Designing a minibinder against a DUF402 domain-containing protein

The target is a DUF402 domain-containing protein from Bryobacterales.

Target sequence: MHDPLFLSFWLKHYSAIAMPLYLKKAAAVFPQSKLLPGGVLRIYPLSFQEAPLHEEYFDGALDPQAAAERAQLHLNDDVCFQVQLRWDLYQWTGDWELKPSTVYLEIFGPEFDTPRGEHVRIDLGPQRLYLPEEKSDNLRPVQANIRSLLHLAQDLENELVAERRLLWSEDEENFAERLKALLD

Starting minibinder sequence: SETELSDAEWKAAREAIRELRRLRERLGPGSEAGRRLSALFRAYVDLRYNPGATLAERRSAVQEIRRHLA

All structures and outcomes described here are predictions from a structural model and have not been verified by experiment.

The first variant changes the binder's valine 45, in helix 2, to isoleucine, and the modelled interface improves. Val45 rests against the target's Pro45 and Leu53. Ile45 keeps Pro45 but trades Leu53 for Leu46 and Glu50. One extra carbon probably lets this branched, nonpolar side chain fit the largely hydrophobic patch better. The variant becomes the current lead.

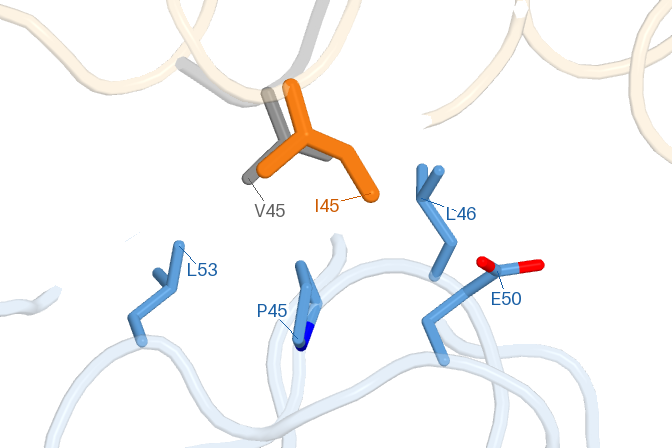
Valine 45 to isoleucine, with the old side chain in gray, the new one in orange and the target's Pro45, Leu46, Glu50 and Leu53 in blue. In every panel, a dashed line is a polar contact in that particular model; the discussion ignores those that don't recur across predictions.

Changing tyrosine 44 to lysine, also in helix 2, is predicted to be highly damaging. The model can no longer place the binder reliably. Tyr44 has no persistent contact with the target in the current lead, so lost contacts do not explain the result. The substitution is dropped.

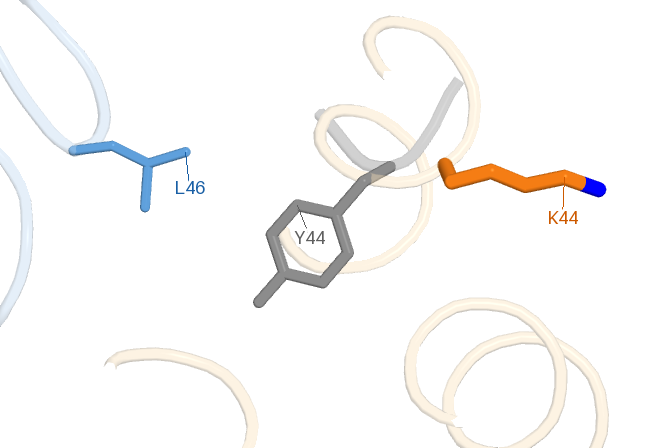
Tyrosine 44 to lysine near the target's Leu46, with the variant laid onto the earlier design's pose.

The next variant combines arginine 24 to glycine, tyrosine 44 to lysine and isoleucine 45 to glutamine. Predicted binding is about unchanged, but the binder sits differently. Gly24, in helix 1, gives up the arginine's hydrogen bond to the target's Gln49 and salt bridge to Glu50. Lys44 now pairs with the target's Asp77 and Asp78, while Gln45 leaves the hydrophobic patch to hydrogen bond with the backbone of Leu73 and Leu75. These polar contacts may offset the losses, though that says little about each substitution in the original pose. The current lead stays.

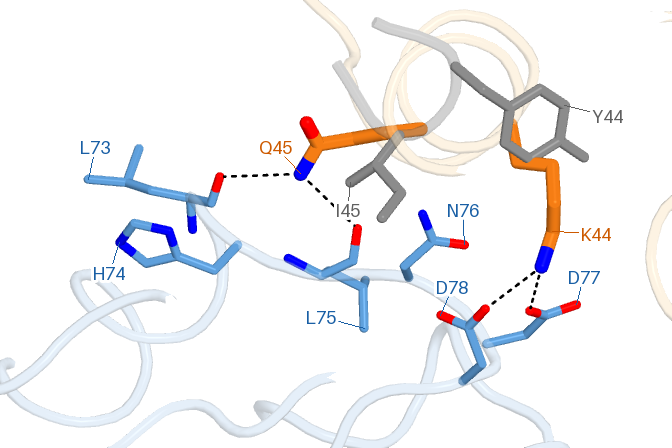
Isoleucine 45 to glutamine and tyrosine 44 to lysine beside target residues Leu73 to Asp78, with the old binder laid onto the new pose.

With glutamate 25 to glycine, tyrosine 44 to arginine and tyrosine 49 to leucine, the modelled interface deteriorates sharply, leaving no dependable pose. In the current lead, Glu25 of helix 1 only grazes the target's Gln49. Tyr49 of helix 2, however, nestles against the target's Pro45, Leu53, Asn76, Asp78 and Val79 and hydrogen bonds to Asp78. Leucine has neither the ring nor the hydroxyl, which makes it a plausible culprit, but the other substitutions may share the blame. None is kept.

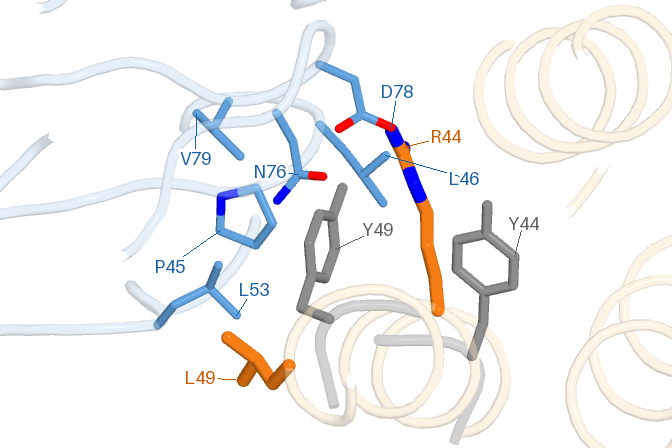
Tyrosine 49 to leucine and tyrosine 44 to arginine, laid onto the earlier pose, with the target's Pro45, Leu46, Leu53, Asn76, Asp78 and Val79.

A variant carrying arginine 24 to serine, glutamate 25 to lysine and tyrosine 49 to tryptophan is predicted to bind far more weakly, and its placement is uncertain. Serine is uncharged and probably too short to replace Arg24's links to the target's Gln49 and Glu50. Lys25 reverses a charge at the edge of the interface, and tryptophan is bulkier than Tyr49 and lacks its hydroxyl. Their effects cannot be separated, and all are discarded.

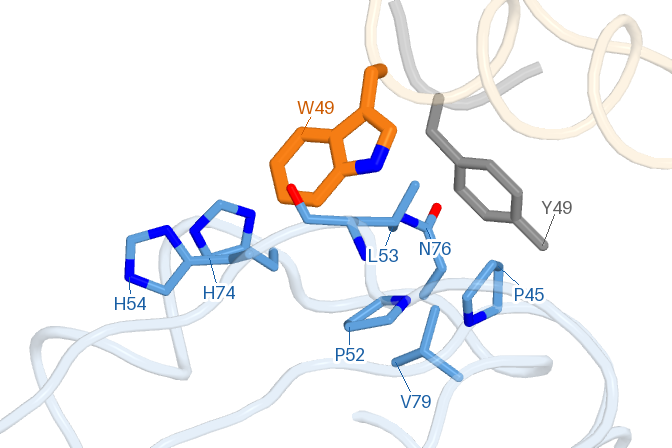
Tyrosine 49 to tryptophan, laid onto the earlier pose, among target residues including Pro45, Leu53, Asn76 and Val79.

On its own, arginine 24 to phenylalanine makes the modelled interface much worse, with no trustworthy pose. An aromatic ring can supply neither the salt bridge to the target's Glu50 nor the side-chain hydrogen bond to Gln49. This suggests that Arg24 helps hold the binder in its present orientation, and the arginine stays.

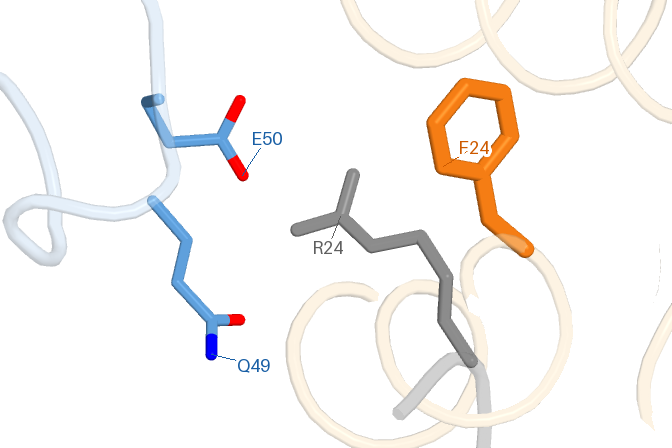
Arginine 24 to phenylalanine beside the target's Gln49 and Glu50.

Tyrosine 44 to glutamine is predicted to be very damaging, again leaving the binder without a clear position. Glutamine is neutral, so the earlier loss with lysine alone is unlikely to be just a matter of charge. The ring may support the binder's own structure or shield the edge of the interface, although the contacts do not settle this. Tyr44 is retained.

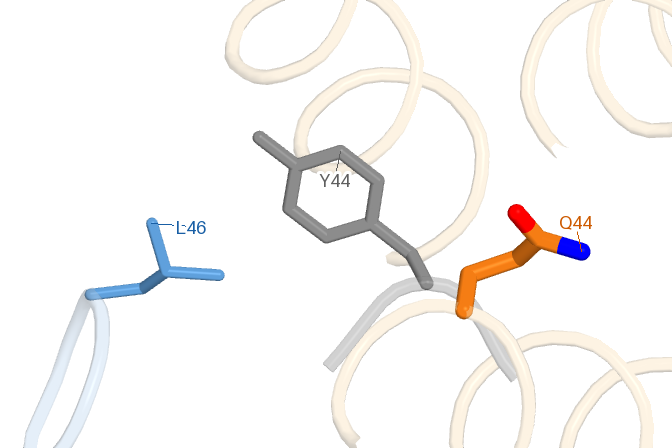
Tyrosine 44 to glutamine near the target's Leu46.

Next come arginine 14 to isoleucine, arginine 18 to lysine and isoleucine 45 to histidine. Together they are predicted to weaken binding greatly, and no reliable pose emerges. In the current lead, Arg14 of helix 1 forms salt bridges with the target's Asp77 and Glu111, and Arg18 also pairs with Glu111. Ile14 removes a positive charge from this acidic region, Lys18 keeps one with shorter reach, and His45 brings a polar ring to the hydrophobic patch. Any of these could contribute, and the variant is set aside.

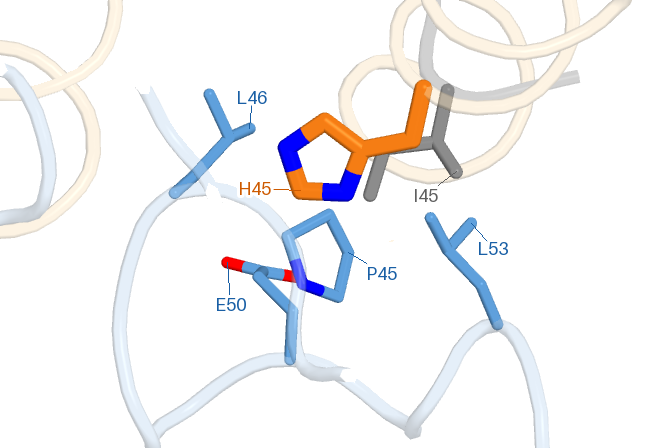
Isoleucine 45 to histidine, laid onto the earlier pose, with the target's Pro45, Leu46, Glu50 and Leu53.

Serine 60 to alanine is predicted to be tolerated, with no clear gain. Alanine generally suits helices, but this position in helix 3 engages the target with neither side chain. The current lead is unchanged.

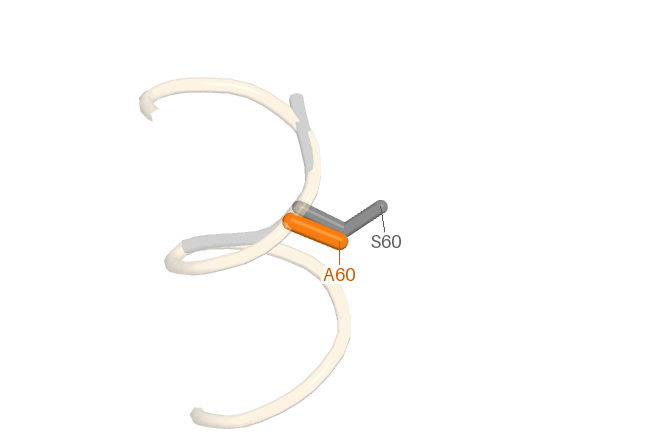
Serine 60 to alanine, with no target residue close enough to be drawn.

When arginine 21 in helix 1 becomes glutamate, the binder is predicted to bind more tightly. Arg21 hydrogen bonds to the target's Ser47 and Gln49 and forms a salt bridge with Asp113. Glu21 keeps a hydrogen bond to Ser47 and lies against Gln49, but puts a negative charge near the target's Glu50 and Asp113, which would normally be unfavorable.

Other contacts shift too. The binder's Arg14 gains contact with the target's Leu46 and a salt bridge to Asp78, while Arg18 loses Glu111 and Arg48 loses its hydrogen bond to Asn76. The benefit may come from this rearrangement, or from relieving repulsion among the arginines of helix 1. This variant becomes the current lead.

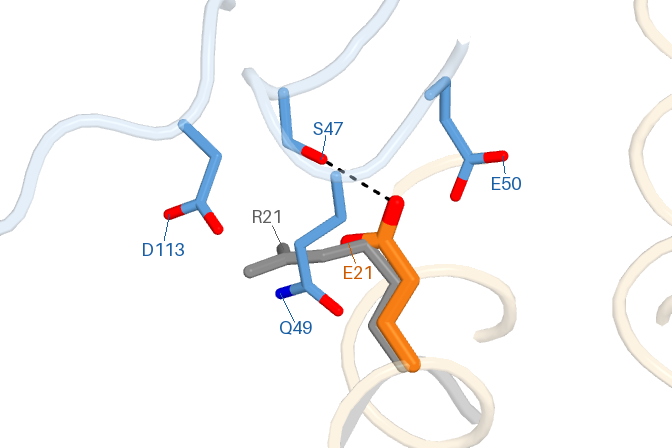
Arginine 21 to glutamate among the target's Ser47, Gln49, Glu50 and Asp113.

Arginine 24 to methionine causes a large deterioration in the modelled interface, and the pose becomes uncertain. Methionine is long and flexible like arginine, but cannot reproduce its polar bonds to the target's Gln49 and Glu50. Together with the phenylalanine result, this suggests that the charged tip matters more than bulk in this pose. Arg24 remains.

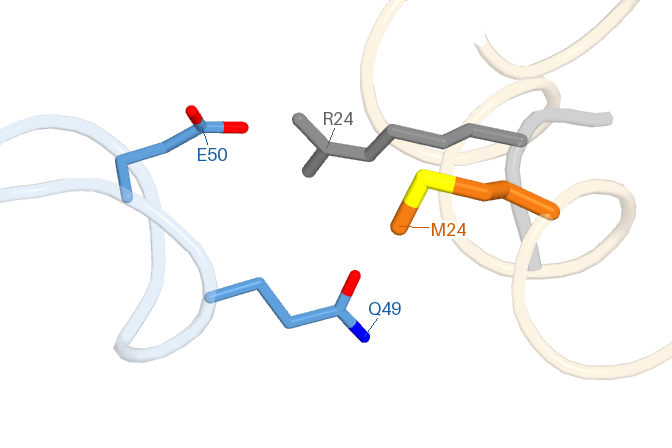
Arginine 24 to methionine beside the target's Gln49 and Glu50.

Replacing proline 29 with phenylalanine leaves predicted binding essentially the same. Pro29, in a binder loop, makes no lasting contact, whereas Phe29 reaches the target's Gln49. A ring against a polar residue at the rim probably buries too little surface to matter, and it is not carried forward.

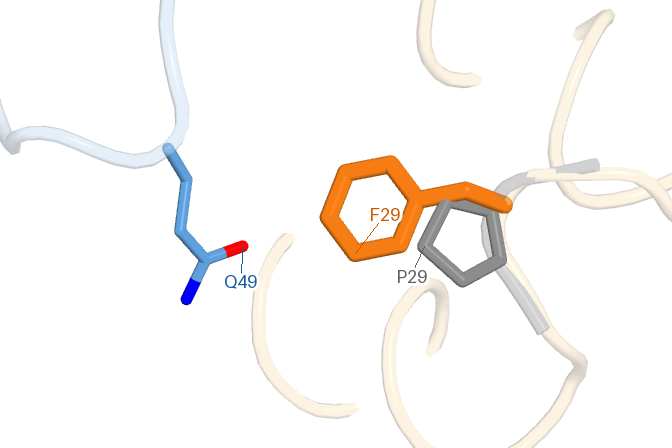
Proline 29 to phenylalanine next to the target's Gln49.

Tryptophan 10 to tyrosine, phenylalanine 41 to isoleucine and arginine 42 to lysine are together predicted to be strongly advantageous. Position 10 in helix 1 and position 42 in helix 2 have no regular target contact before or after. Ile41, in helix 2, leans on the target's Glu50 just as Phe41 does. The contacts therefore do not explain the gain. Smaller side chains may let the helices settle better, but no single substitution can be credited. All three enter the current lead.

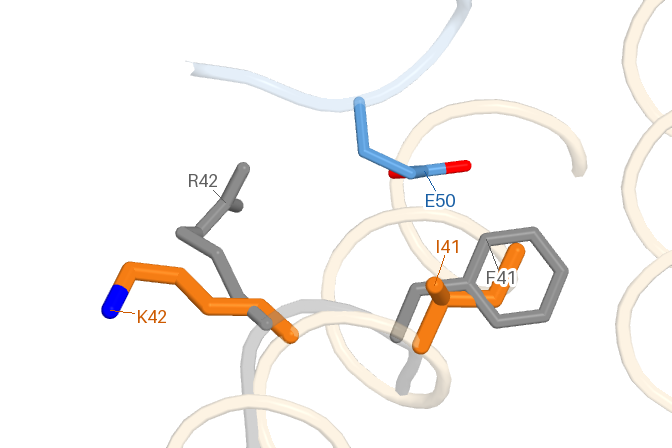
Phenylalanine 41 to isoleucine and arginine 42 to lysine, with the target's Glu50.

Arginine 67 to asparagine is predicted to be neutral. Neither side chain engages the target from this spot in helix 3, so the acidic target seems indifferent to losing a positive charge outside the interface. The substitution is not adopted.

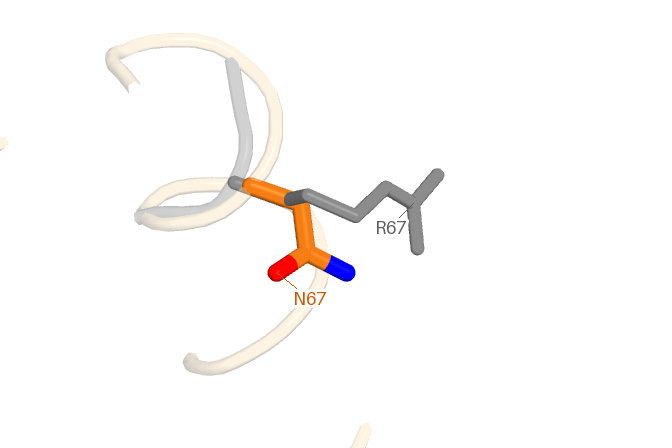
Arginine 67 to asparagine, with no target residue near enough to be drawn.

With threonine 3 to asparagine, proline 29 to phenylalanine and valine 62 to threonine, the modelled interface holds about level. Asn3, near the binder's N-terminus, and Thr62, in helix 3, stay clear of the target, and Phe29 only brushes its Gln49. The binder's Arg24 gains a hydrogen bond to Gln49 while Arg48 loses a salt bridge to Asp77, changes that may cancel. The current lead stands.

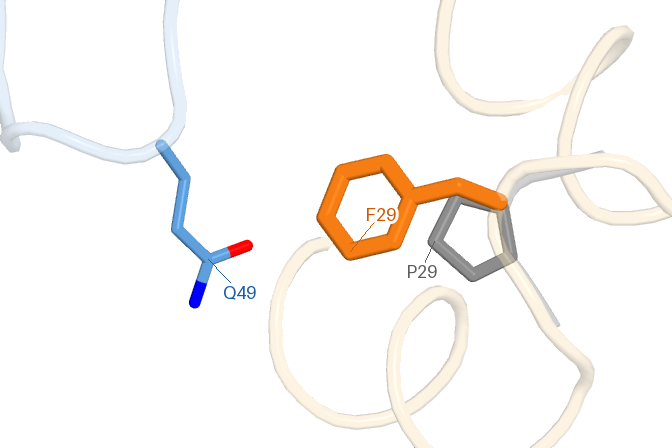
Proline 29 to phenylalanine, from the triple variant, beside the target's Gln49.

The variant with tyrosine 49 to arginine is predicted to bind more weakly. Arg49 still touches the target's Leu53 and finds a hydrogen bond to His74, but loses the tyrosine's contacts with Pro45, Asn76, Asp78 and Val79. A new hydrogen bond from the binder's Arg24 to the backbone of the target's Gln49 does not make up for this. Despite the nearby aspartates, the site appears to prefer tyrosine's ring and hydroxyl to a positive charge, so Tyr49 stays.

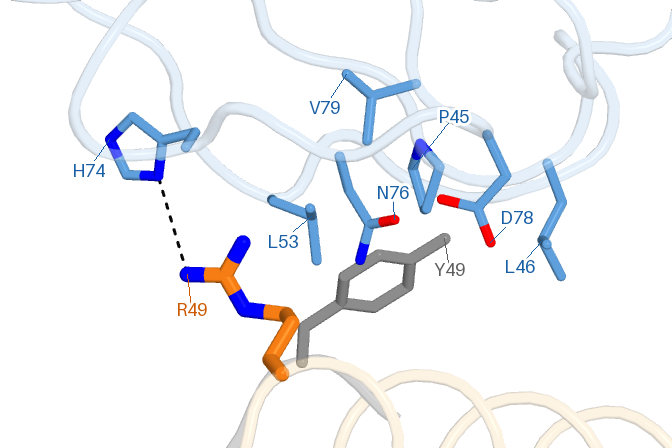
Tyrosine 49 to arginine among the target's Pro45, Leu46, Leu53, His74, Asn76, Asp78 and Val79.

Isoleucine 41 to arginine is predicted to be severely damaging. Arg41 keeps contact with the target's Glu50, adding a salt bridge to it and a hydrogen bond to Ser47. Elsewhere, the binder's Tyr10 reaches the target's Asp77 and Arg18 regains Glu111, but Arg24 loses its salt bridge to Glu50. The new arginine may be competing with Arg24, while also removing nonpolar packing. Added polar contacts do not guarantee a better design, and Ile41 is kept.

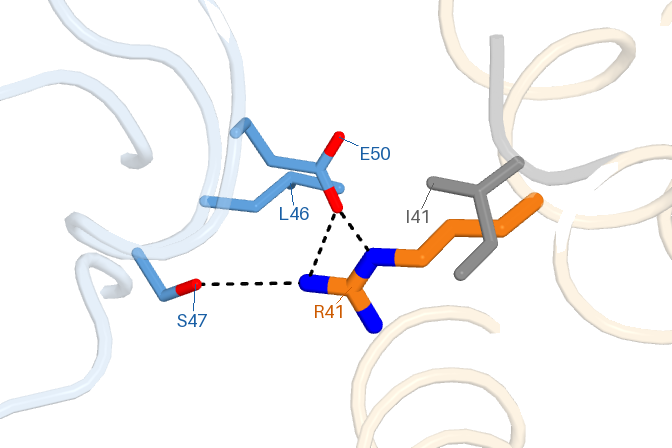
Arginine replacing isoleucine 41 beside the target's Leu46, Ser47 and Glu50.

For tyrosine 44 to leucine, the modelled interface deteriorates markedly. In the current lead, Tyr44 now lies against the target's Leu46, a contact that leucine fails to make. The binder's Glu21 also loses its contacts with the target's Ser47 and Gln49, while Arg14 gains a salt bridge to Asp77 and Arg18 a hydrogen bond to the Leu46 backbone. Since lysine, glutamine and leucine each fare badly as single substitutions, tyrosine's size and shape probably help seat the binder. The variant is rejected.

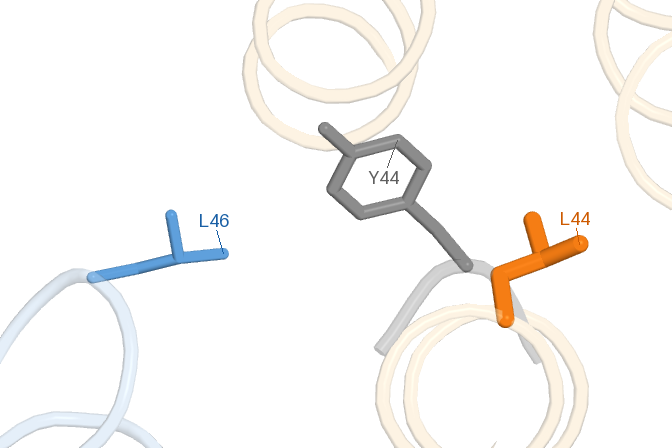
Tyrosine 44 to leucine near the target's Leu46.

The best design overall carries tryptophan 10 to tyrosine, arginine 21 to glutamate, phenylalanine 41 to isoleucine, arginine 42 to lysine and valine 45 to isoleucine. It is predicted to bind far more tightly than the starting design, with a confidently modelled interface.

Final minibinder sequence: SETELSDAEYKAAREAIRELERLRERLGPGSEAGRRLSALIKAYIDLRYNPGATLAERRSAVQEIRRHLA

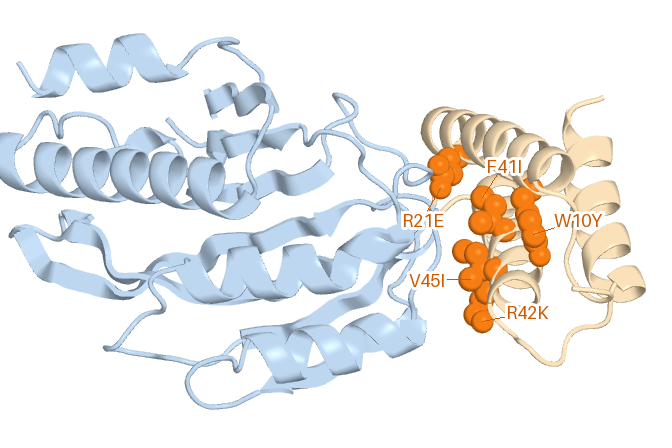
The whole final complex, with the target in pale blue, the binder in pale orange and the side chains that differ from the start as orange spheres.

For this target, the predictions favor a nonpolar and aromatic center flanked by positive charges. On the binder, Ile45 covers the target's Pro45, Leu46 and Glu50, with Ile17 and Tyr44 also against Leu46 and a compact, nonpolar Ile41 against Glu50. Position 49 favors tyrosine, which fits among the target's Pro45, Leu53, Asn76 and Val79 and hydrogen bonds to Asp78.

Around this center, binder arginines meet the target's acids: Arg14 pairs with Asp78 and Glu111, Arg18 with Asp113, Arg24 with Glu50, and Arg48 with Asp77 and Asp78. Of these, only Arg24 is tested by single substitutions. Position 21 is the exception, favoring a glutamate that hydrogen bonds to the target's Ser47 despite the negative charges nearby.

In this pose, the predictions argue against replacing Tyr44, making position 24 nonpolar, or putting arginine at 41 or 49 simply because acids are close. The substitutions tried in helix 3 and at loop position 29 offer no predicted gain.